# Fitting a nanobody to a RimJ/RimL family N-acetyltransferase

This site asks a binder to cover hydrophobic side chains while accommodating the charged ones beside them. On the target, a RimJ/RimL family protein N-acetyltransferase from Arachidicoccus, one helix mixes valine and histidine with glutamate and lysine, while nearby strands and loops set leucine and isoleucine among aspartates.

Target sequence: MAASIPFILVPFGQGDYADFRLLTQSDRVMEMITGSALSEAESKVHFEKVLQQNSIAPGFGNFKIINEQNQEFIGLAKLVLETADDKEVEIGFMLTESYQGKGIATEATRRLLETAGAQKTLTRVKAILDPQNKASRKILVGAGFVSEFVGEIDGLPGEVMSLLL

Starting nanobody (VHH): QVQLQESGGGLVQAGSSLRLACAATGSIFKFNFMGWYRQAPGKQRGMVAIIDDDGITDYADSVKGRFTISRDNAKNTVYLQMNSLKPEDTATYYCHASTNSLWRPIPRSESYWGQGTQVTVSS

Co-folded model of the target and the binder:
């Protein structure tokens, strides 16, 4: 497990829509998430939710992944609570196409799991993915996640994987 | 089989109001986005307003302050209140619904369009 590129995780802020749009405008990035790129309007609405999730609890929410050497935007990593007193947290990531396959999501996952493990009120980390998303599944299995459910989630195919803390 | 059924269009004078409604029937899906798009002859279809299941909205600049989108999640219905109508609002208005979501990632989204309802604003 190695990331070849040094990176930092920085919370998304109000001025970061252009970086977020790099992810949501790409069919390739969004293929295993929504199937295709989001419209500009959908992307703006989702970005507002990104910001709202960052206000729930310190250290949780949606983070930019930034190349530390050249300050390029790499992608999004999330560690999201629905409410401040939840006992489980959702982990996820989306990388721009040029930064995929370089161990970045694996290392980001490791760092976010350290944050989750340090929060004593959490008992479980979950991820929701397309059952056919082999790249994300490999990362999650390598981090100790196990499949909990494969089936329909809101009428569409989905899988929930989890890690007990 | 999902069907989106628009209502509320018509011919009105400039300055008037109309309220469009669109009900989604036959769906097993939870639609994250519902919205309204419009197309005038010779132009591309463009977004008018969208609303997510938490009530977060976006509007085209040309309608901000005049149009209000709302939805009733229990009825799978989206509404567009159109005030202070202008001749340039004349178009076919299409309802759209989509399961797209980053917060409950559902990898293969579904989207649907209504057949459209005509709004004509005379000067």
């Amino acid at each position: 497990m190695a990331a070849s590129i040094p990176f930092i995780l920085v919370p998304f802020g109000q001025g970061d829509y252009a970086d977020f749009r790099l992810l949501t405008q790409s069919d390739r990035v969004m293929e295993m998430i929504t199937g295709s790129a989001l419209s500009e309007a959908e992307s703006k609405v989702h970005f507002e939710k990104v910001l709202q999730q960052n206000s729930i609890a310190p250290g949780f929410g949606n983070f930019k992944i930034i190349n530390e050497q050249n300050q390029e935007f790499i992608g999004l990593a999330k560690l999201v609570l629905e409410t401040a007193d939840d006992k489980e947290v959702e982990i996820g990531f989306m990388l721009t196409e040029s930064y995929q396959g370089k161990g970045i999501a694996t290392e980001a996952t490791r760092r976010l799991l350290e944050t989750a493990g340090a929060q004593k009120t959490l008992t479980r980390v979950k991820a929701i993915l397309d059952p056919q998303n082999k790249a994300s599944r490999k990362i999650l299995v390598g981090a100790g996640f196990v499949s909990e459910f494969v089936g329909e989630i809101d009428g569409l195919p989905g899988e929930v994987m989890s890690l007990l803390l | 089989q999902v069907q989106l059924q628009e209502s509320g269009g018509g011919l009105v004078q400039a300055g008037s109001s109309l309220r469009l409604a669109c009900a989604a029937t036959g769906s097993i899906f939870k639609f994250n986005f519902m919205g309204w798009y419009r197309q005038a002859p010779g132009k591309q279809r463009g977004m008018v307003a969208i609303i997510d299941d938490d009530g977060i909205t976006d509007y085209a600049d040309s309608v901000k302050g005049r149009f209000t989108i709302s939805r009733d999640n229990a009825k799978n219905t989206v509404y567009l209140q159109m005030n202070s109508l202008k001749p340039e609002d004349t178009a076919t208005y299409y309802c759209h619904a989509s399961t797209n979501s980053l917060w409950r990632p559902i990898p293969r989204s579904e989207s649907y369009w209504g057949q459209g309802t005509q709004v004509t604003v005379s000067s």

Residues are numbered sequentially along each chain, without an antibody numbering scheme. All structures and binding effects described here came from computation rather than experiment. Each variant carried one mutation in the nanobody and was compared with the baseline, the best design up to that point.

## 1. S101→V

S101, in the binder's CDR3, lightly brushed target T34 and H46. Replacing it with valine gave a predicted loss, and the starting design remained the baseline.

The variant could not be placed on the target with confidence, so its contacts are unknown. One possibility is that this part of the loop has little room for anything larger than serine.

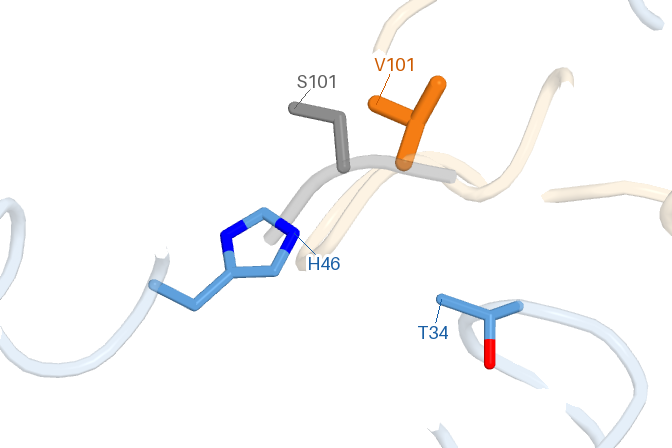
S101→V near target T34 and H46, with the old side chain in gray, the new one in orange and target residues in blue. Throughout, dashed lines are the polar contacts of just the one model drawn; some don't hold up in repeat predictions, and the text doesn't count them.

## 2. N32→K

In CDR1, N32 made only marginal contact with target H46. The lysine variant was expected to be a weaker binder and was set aside.

No reliable bound arrangement emerged. A longer side chain may fit poorly beside the target helix, though there were no contacts to confirm this.

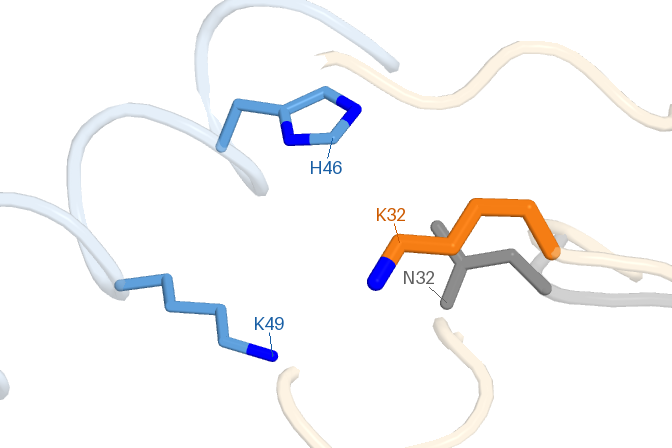
N32→K with target H46 and K49.

## 3. P107→A

P107, in CDR3, rested against target D130 and shared a main-chain hydrogen bond with G35. Alanine brought a large predicted gain, and this variant became the baseline.

A107 gave up the G35 bond but lay against target M32 and D130, hydrogen bonding to D130 through the backbone. Binder P105 also gained a main-chain bond with D130, and binder R104 settled against target I153 and D154. Proline restricts the backbone and has no amide hydrogen to donate, so removing it probably let this stretch of CDR3 seat itself more closely.

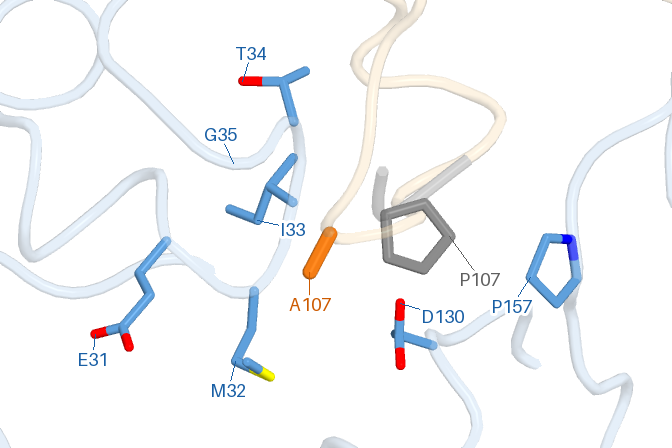
P107→A with target residues E31 to G35, D130 and P157.

## 4. N32→H

Histidine was tried at binder N32, which only grazed target H46. The predicted effect was negative, leaving the P107→A design as the baseline.

H32 made the same faint contact, so the interface offered no direct explanation. Both lysine and histidine are larger than asparagine, which suggests that extra bulk is unhelpful here.

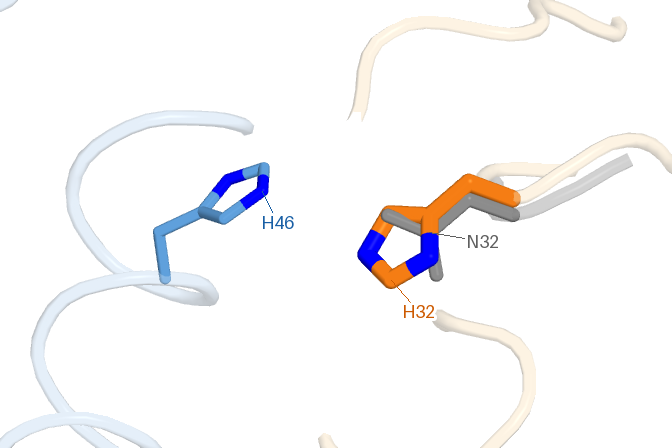
N32→H beside target H46.

## 5. T57→P

T57, in CDR2, sat just within reach of target V45. Proline was predicted to be damaging and was not kept.

The slight V45 contact persisted, while binder I106, over in CDR3, lost its contact with target G158. Proline may have strained the backbone next to I56 and shifted the binder, but the local contacts did not account for the result.

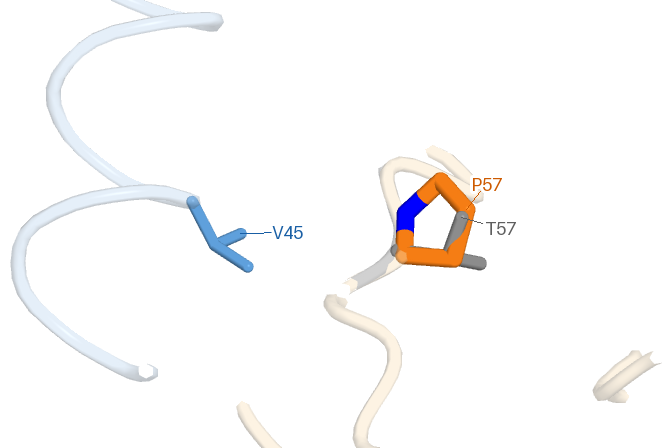
T57→P near target V45.

## 6. I56→N

I56, in CDR2, lay across V45, E48 and K49 on the target helix. Asparagine produced a large predicted loss, so isoleucine stayed.

N56 formed a hydrogen bond to target Q52 but gave up the packing along the helix. Glutamate and lysine have nonpolar stems beneath their charged tips, and together with valine these can make a good seat for isoleucine. A surface hydrogen bond, competing with water, was apparently a poor exchange for it.

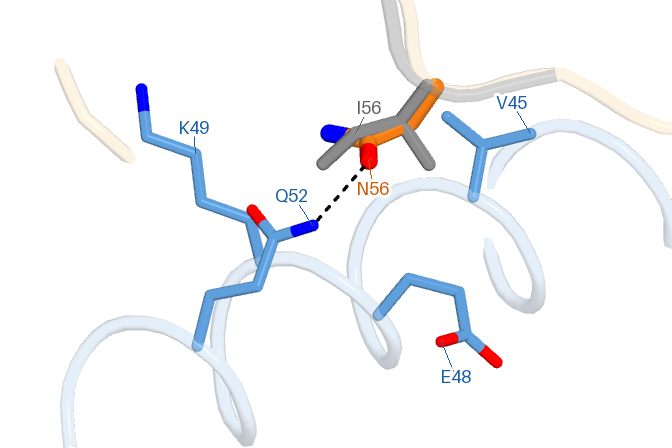
I56→N with target V45, E48, K49 and Q52.

## 7. I28→R

I28, in CDR1, skimmed D154 and G155 in a target loop. Arginine was predicted to be tolerated, with no clear change, and the baseline kept isoleucine.

R28 formed a salt bridge with target E152, and binder S109 gained a hydrogen bond to the backbone of target T34. A charge pair at the rim of an interface often yields little, because both partners must shed water and lose mobility. Here it may only have replaced what isoleucine contributed.

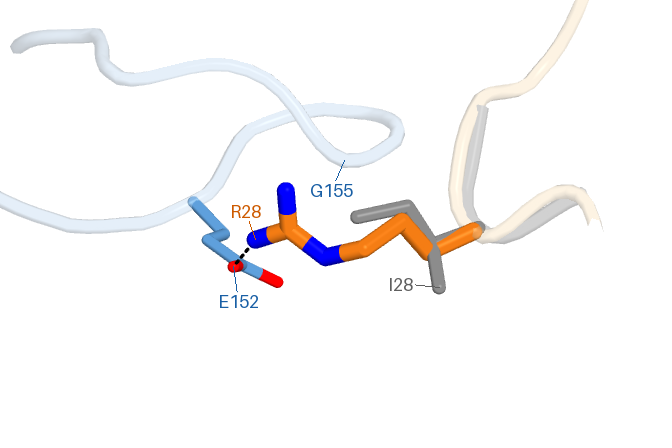
I28→R with target E152 and G155.

## 8. S101→K

In the baseline, binder S101 was in glancing contact with target I33, T34 and H46. With lysine there, the variant was expected to be a much weaker binder and was dropped.

K101 kept those faint contacts, but binder W103 moved. It left H46, K49 and Q53 on the target helix and met target L76, K78 and G92 instead. The long side chain probably forced CDR3 to rearrange. Taken with the valine result, this suggests that position 101 needs to stay small.

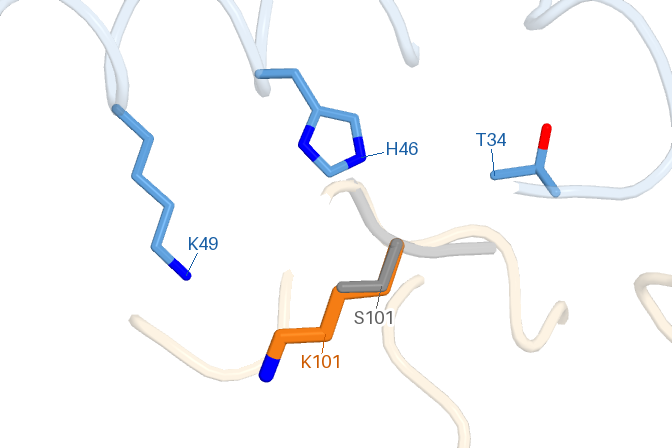
S101→K with target T34, H46 and K49.

## 9. D54→W

D54, in CDR2, formed a salt bridge with target K49. The predicted effect of tryptophan was strongly negative, and aspartate was retained.

W54 leaned on target K49 and Q53, while binder D53 took up a salt bridge with K49. In CDR3, S109 gained a bond to the target T34 backbone, but L102 lost its backbone bond to target H46, and R104 and I106 lost packing against target D154 and G158. The bulky ring seems to have disturbed the wider fit, at a cost the substitute salt bridge did not cover.

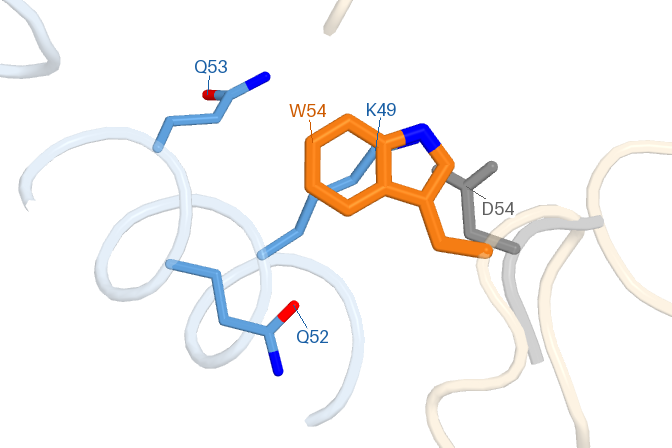
D54→W with target K49, Q52 and Q53.

## 10. T99→N

T99, in CDR3, pressed against target L156. Asparagine was predicted to be very damaging, and the baseline stood.

N99 still reached L156, but binder K30 lost both its packing and its main-chain bond with target D154, and binder L102 lost its bond to target H46. New hydrogen bonds from binder S98 to target E42 and from binder S109 to target T34 evidently did not compensate. Threonine's methyl group probably suits the leucine better than an amide does, and its branched shape may help hold the loop in position.

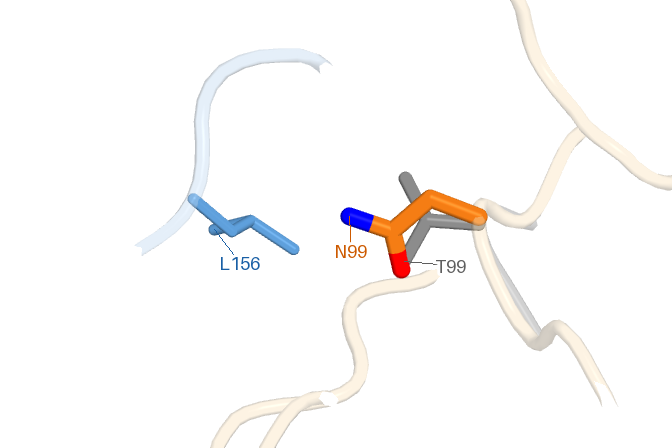
T99→N against target L156.

## 11. L102→I

L102, in CDR3, nestled among target F20, M30, H46 and M94, with a backbone hydrogen bond to H46. Isoleucine was predicted to be advantageous. It joined P107→A in the new baseline.

I102 kept F20, H46 and the hydrogen bond, and traded the methionine contacts for target I33. Because the two side chains are equal in size and similarly hydrophobic, the gain probably came from shape. Isoleucine branches closer to the backbone, which may fit the I33 side of this hydrophobic patch better.

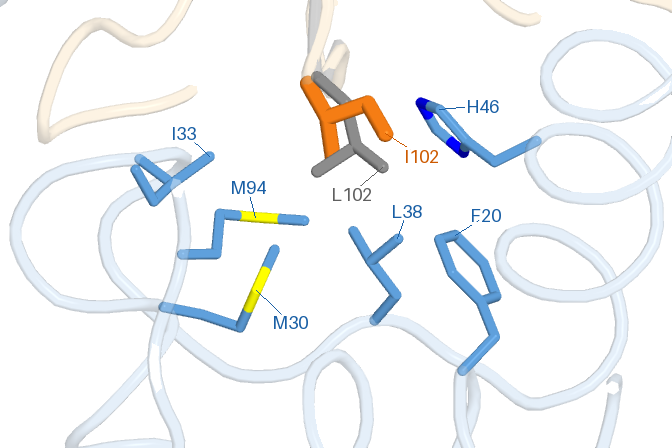
L102→I among target F20, M30, I33, L38, H46 and M94.

## 12. F33→Y

The ring of F33, in CDR1, lay against target E42, V45 and H46. Tyrosine led to a large predicted loss and was not carried forward.

The modelled complex was too uncertain for its contacts to be read. Tyrosine adds only a hydroxyl, so a plausible inference is that the ring's tip had neither spare room nor a hydrogen-bonding partner.

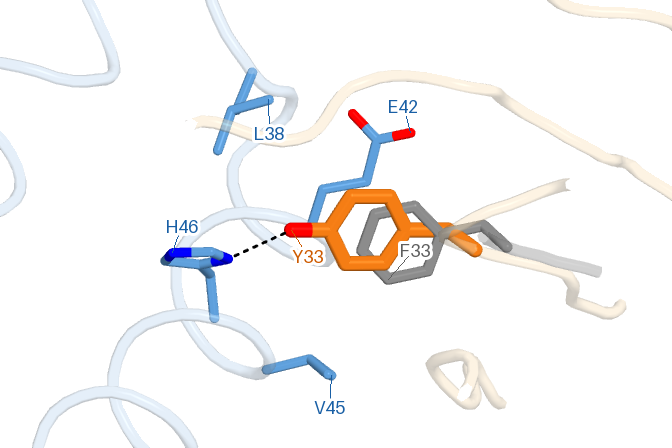
F33→Y with target L38, E42, V45 and H46.

## 13. P105→A

P105, in CDR3, fitted against target I33 and I128 and shared a main-chain bond with D130. The alanine variant was expected to be a weaker binder, so proline remained.

A105 preserved the D130 bond but lost contact with both isoleucines, and binder R104 came away from target I153. This proline's ring appears to supply useful hydrophobic surface. The same mutation had the opposite predicted effect at position 107, so each proline has to be judged by its surroundings.

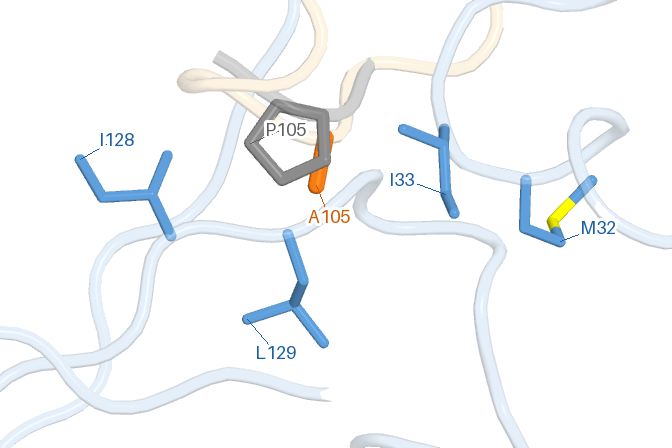
P105→A with target M32, I33, I128 and L129.

## 14. I28→N

Binder I28, still at the fringe of target D154 and G155, was changed to asparagine. The predicted effect was negative, and the baseline was unchanged.

N28 held no consistent contact with the target. Since arginine had been tolerated, the position may need some way of engaging this loop, whether nonpolar surface or a long charged side chain. Asparagine offers neither.

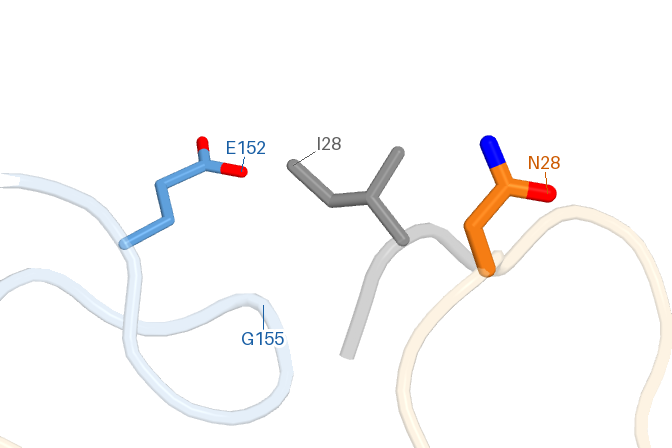
I28→N with target E152 and G155.

## 15. S109→Y

S109, in CDR3, had only a light contact with target T34. Tyrosine was predicted to be highly damaging and was discarded.

Y109 skirted target T34, S36 and E42 without settling against them. Binder N100 gained a hydrogen bond to target T34, but binder D58 and R104 lost their contacts with target A41 and I153, respectively. The ring may have nudged the binder out of position while burying little surface itself.

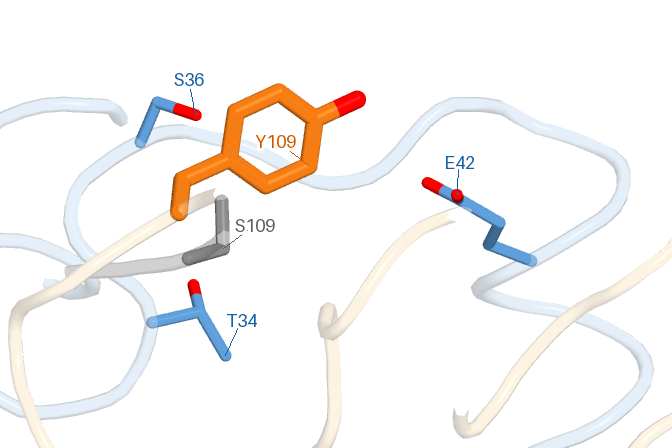
S109→Y with target T34, S36 and E42.

## 16. S98→T

S98, in CDR3, only just reached target E42. Threonine was predicted to be essentially neutral, and the baseline kept serine.

T98 had the same marginal contact. The hydroxyl was preserved, and the added methyl group apparently met neither a partner nor an obstacle.

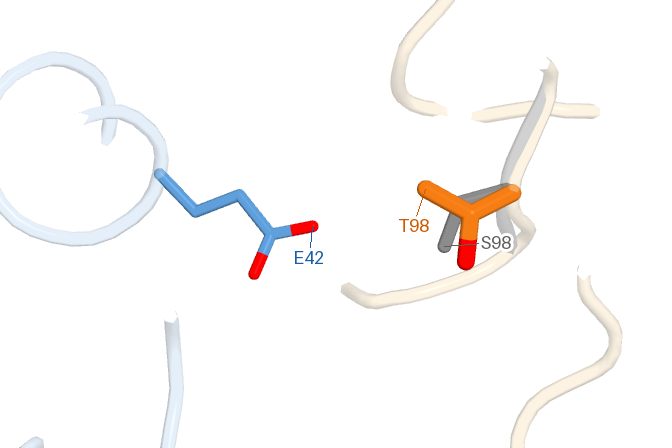
S98→T near target E42.

## 17. I106→V

I106, in CDR3, lay along target L156, P157 and G158 and shared a main-chain bond with I33. Valine gave no clear predicted gain or loss and was not adopted.

V106 kept L156, P157 and the I33 bond, lost G158, and added a main-chain bond with target T34. These small changes may have cancelled out, with either branched hydrophobic residue serving the position.

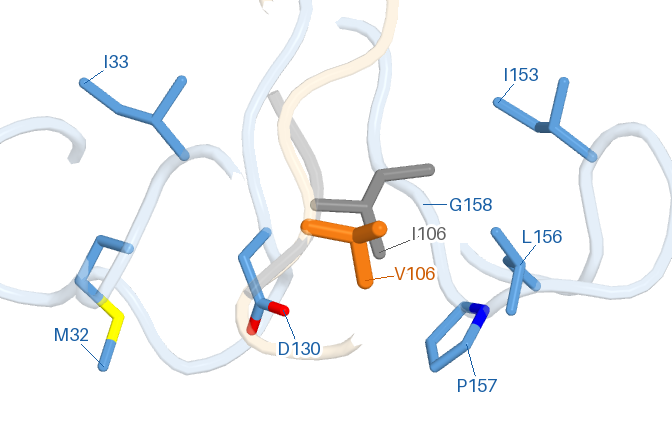
I106→V with target M32, I33, D130, I153 and L156 to G158.

## The best design and what this target wants

The best design was P107→A + L102→I. It had a confidently modelled interface and was expected to be a much stronger binder than the starting nanobody.

Final sequence: QVQLQESGGGLVQAGSSLRLACAATGSIFKFNFMGWYRQAPGKQRGMVAIIDDDGITDYADSVKGRFTISRDNAKNTVYLQMNSLKPEDTATYYCHASTNSIWRPIARSESYWGQGTQVTVSS

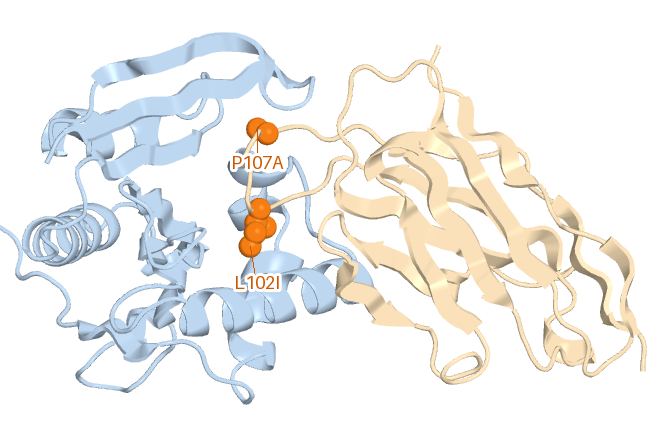
The final complex, with the target in pale blue, the binder in pale orange and the mutated side chains as orange spheres.

Along the target helix from A41 to Q53, the predictions favor hydrophobic cover with polar partners alongside. That means phenylalanine at binder position 33, isoleucine at 56 and a compact acidic residue at 54 facing target K49. Binder W103 also lay on this helix and N100 hydrogen bonded to target E42, though neither was mutated.

In CDR3, they favor isoleucine at 102 against target F20, I33 and H46, proline at 105 against I33 and I128, and alanine at 107, where the backbone can bond to D130. Around target L156, they favor threonine at binder position 99 and either isoleucine or valine at 106. Binder K30 and R104, both untested, engaged target D154.

The predictions argue against enlarging binder residues 32, 101 or 109, adding a hydroxyl to F33, and placing tryptophan at 54, proline at 57 or asparagine at 28, 56 or 99. Above all, they favor preserving close packing and backbone hydrogen bonds, since no variant came out ahead by adding a side-chain hydrogen bond or salt bridge at the edge of the interface.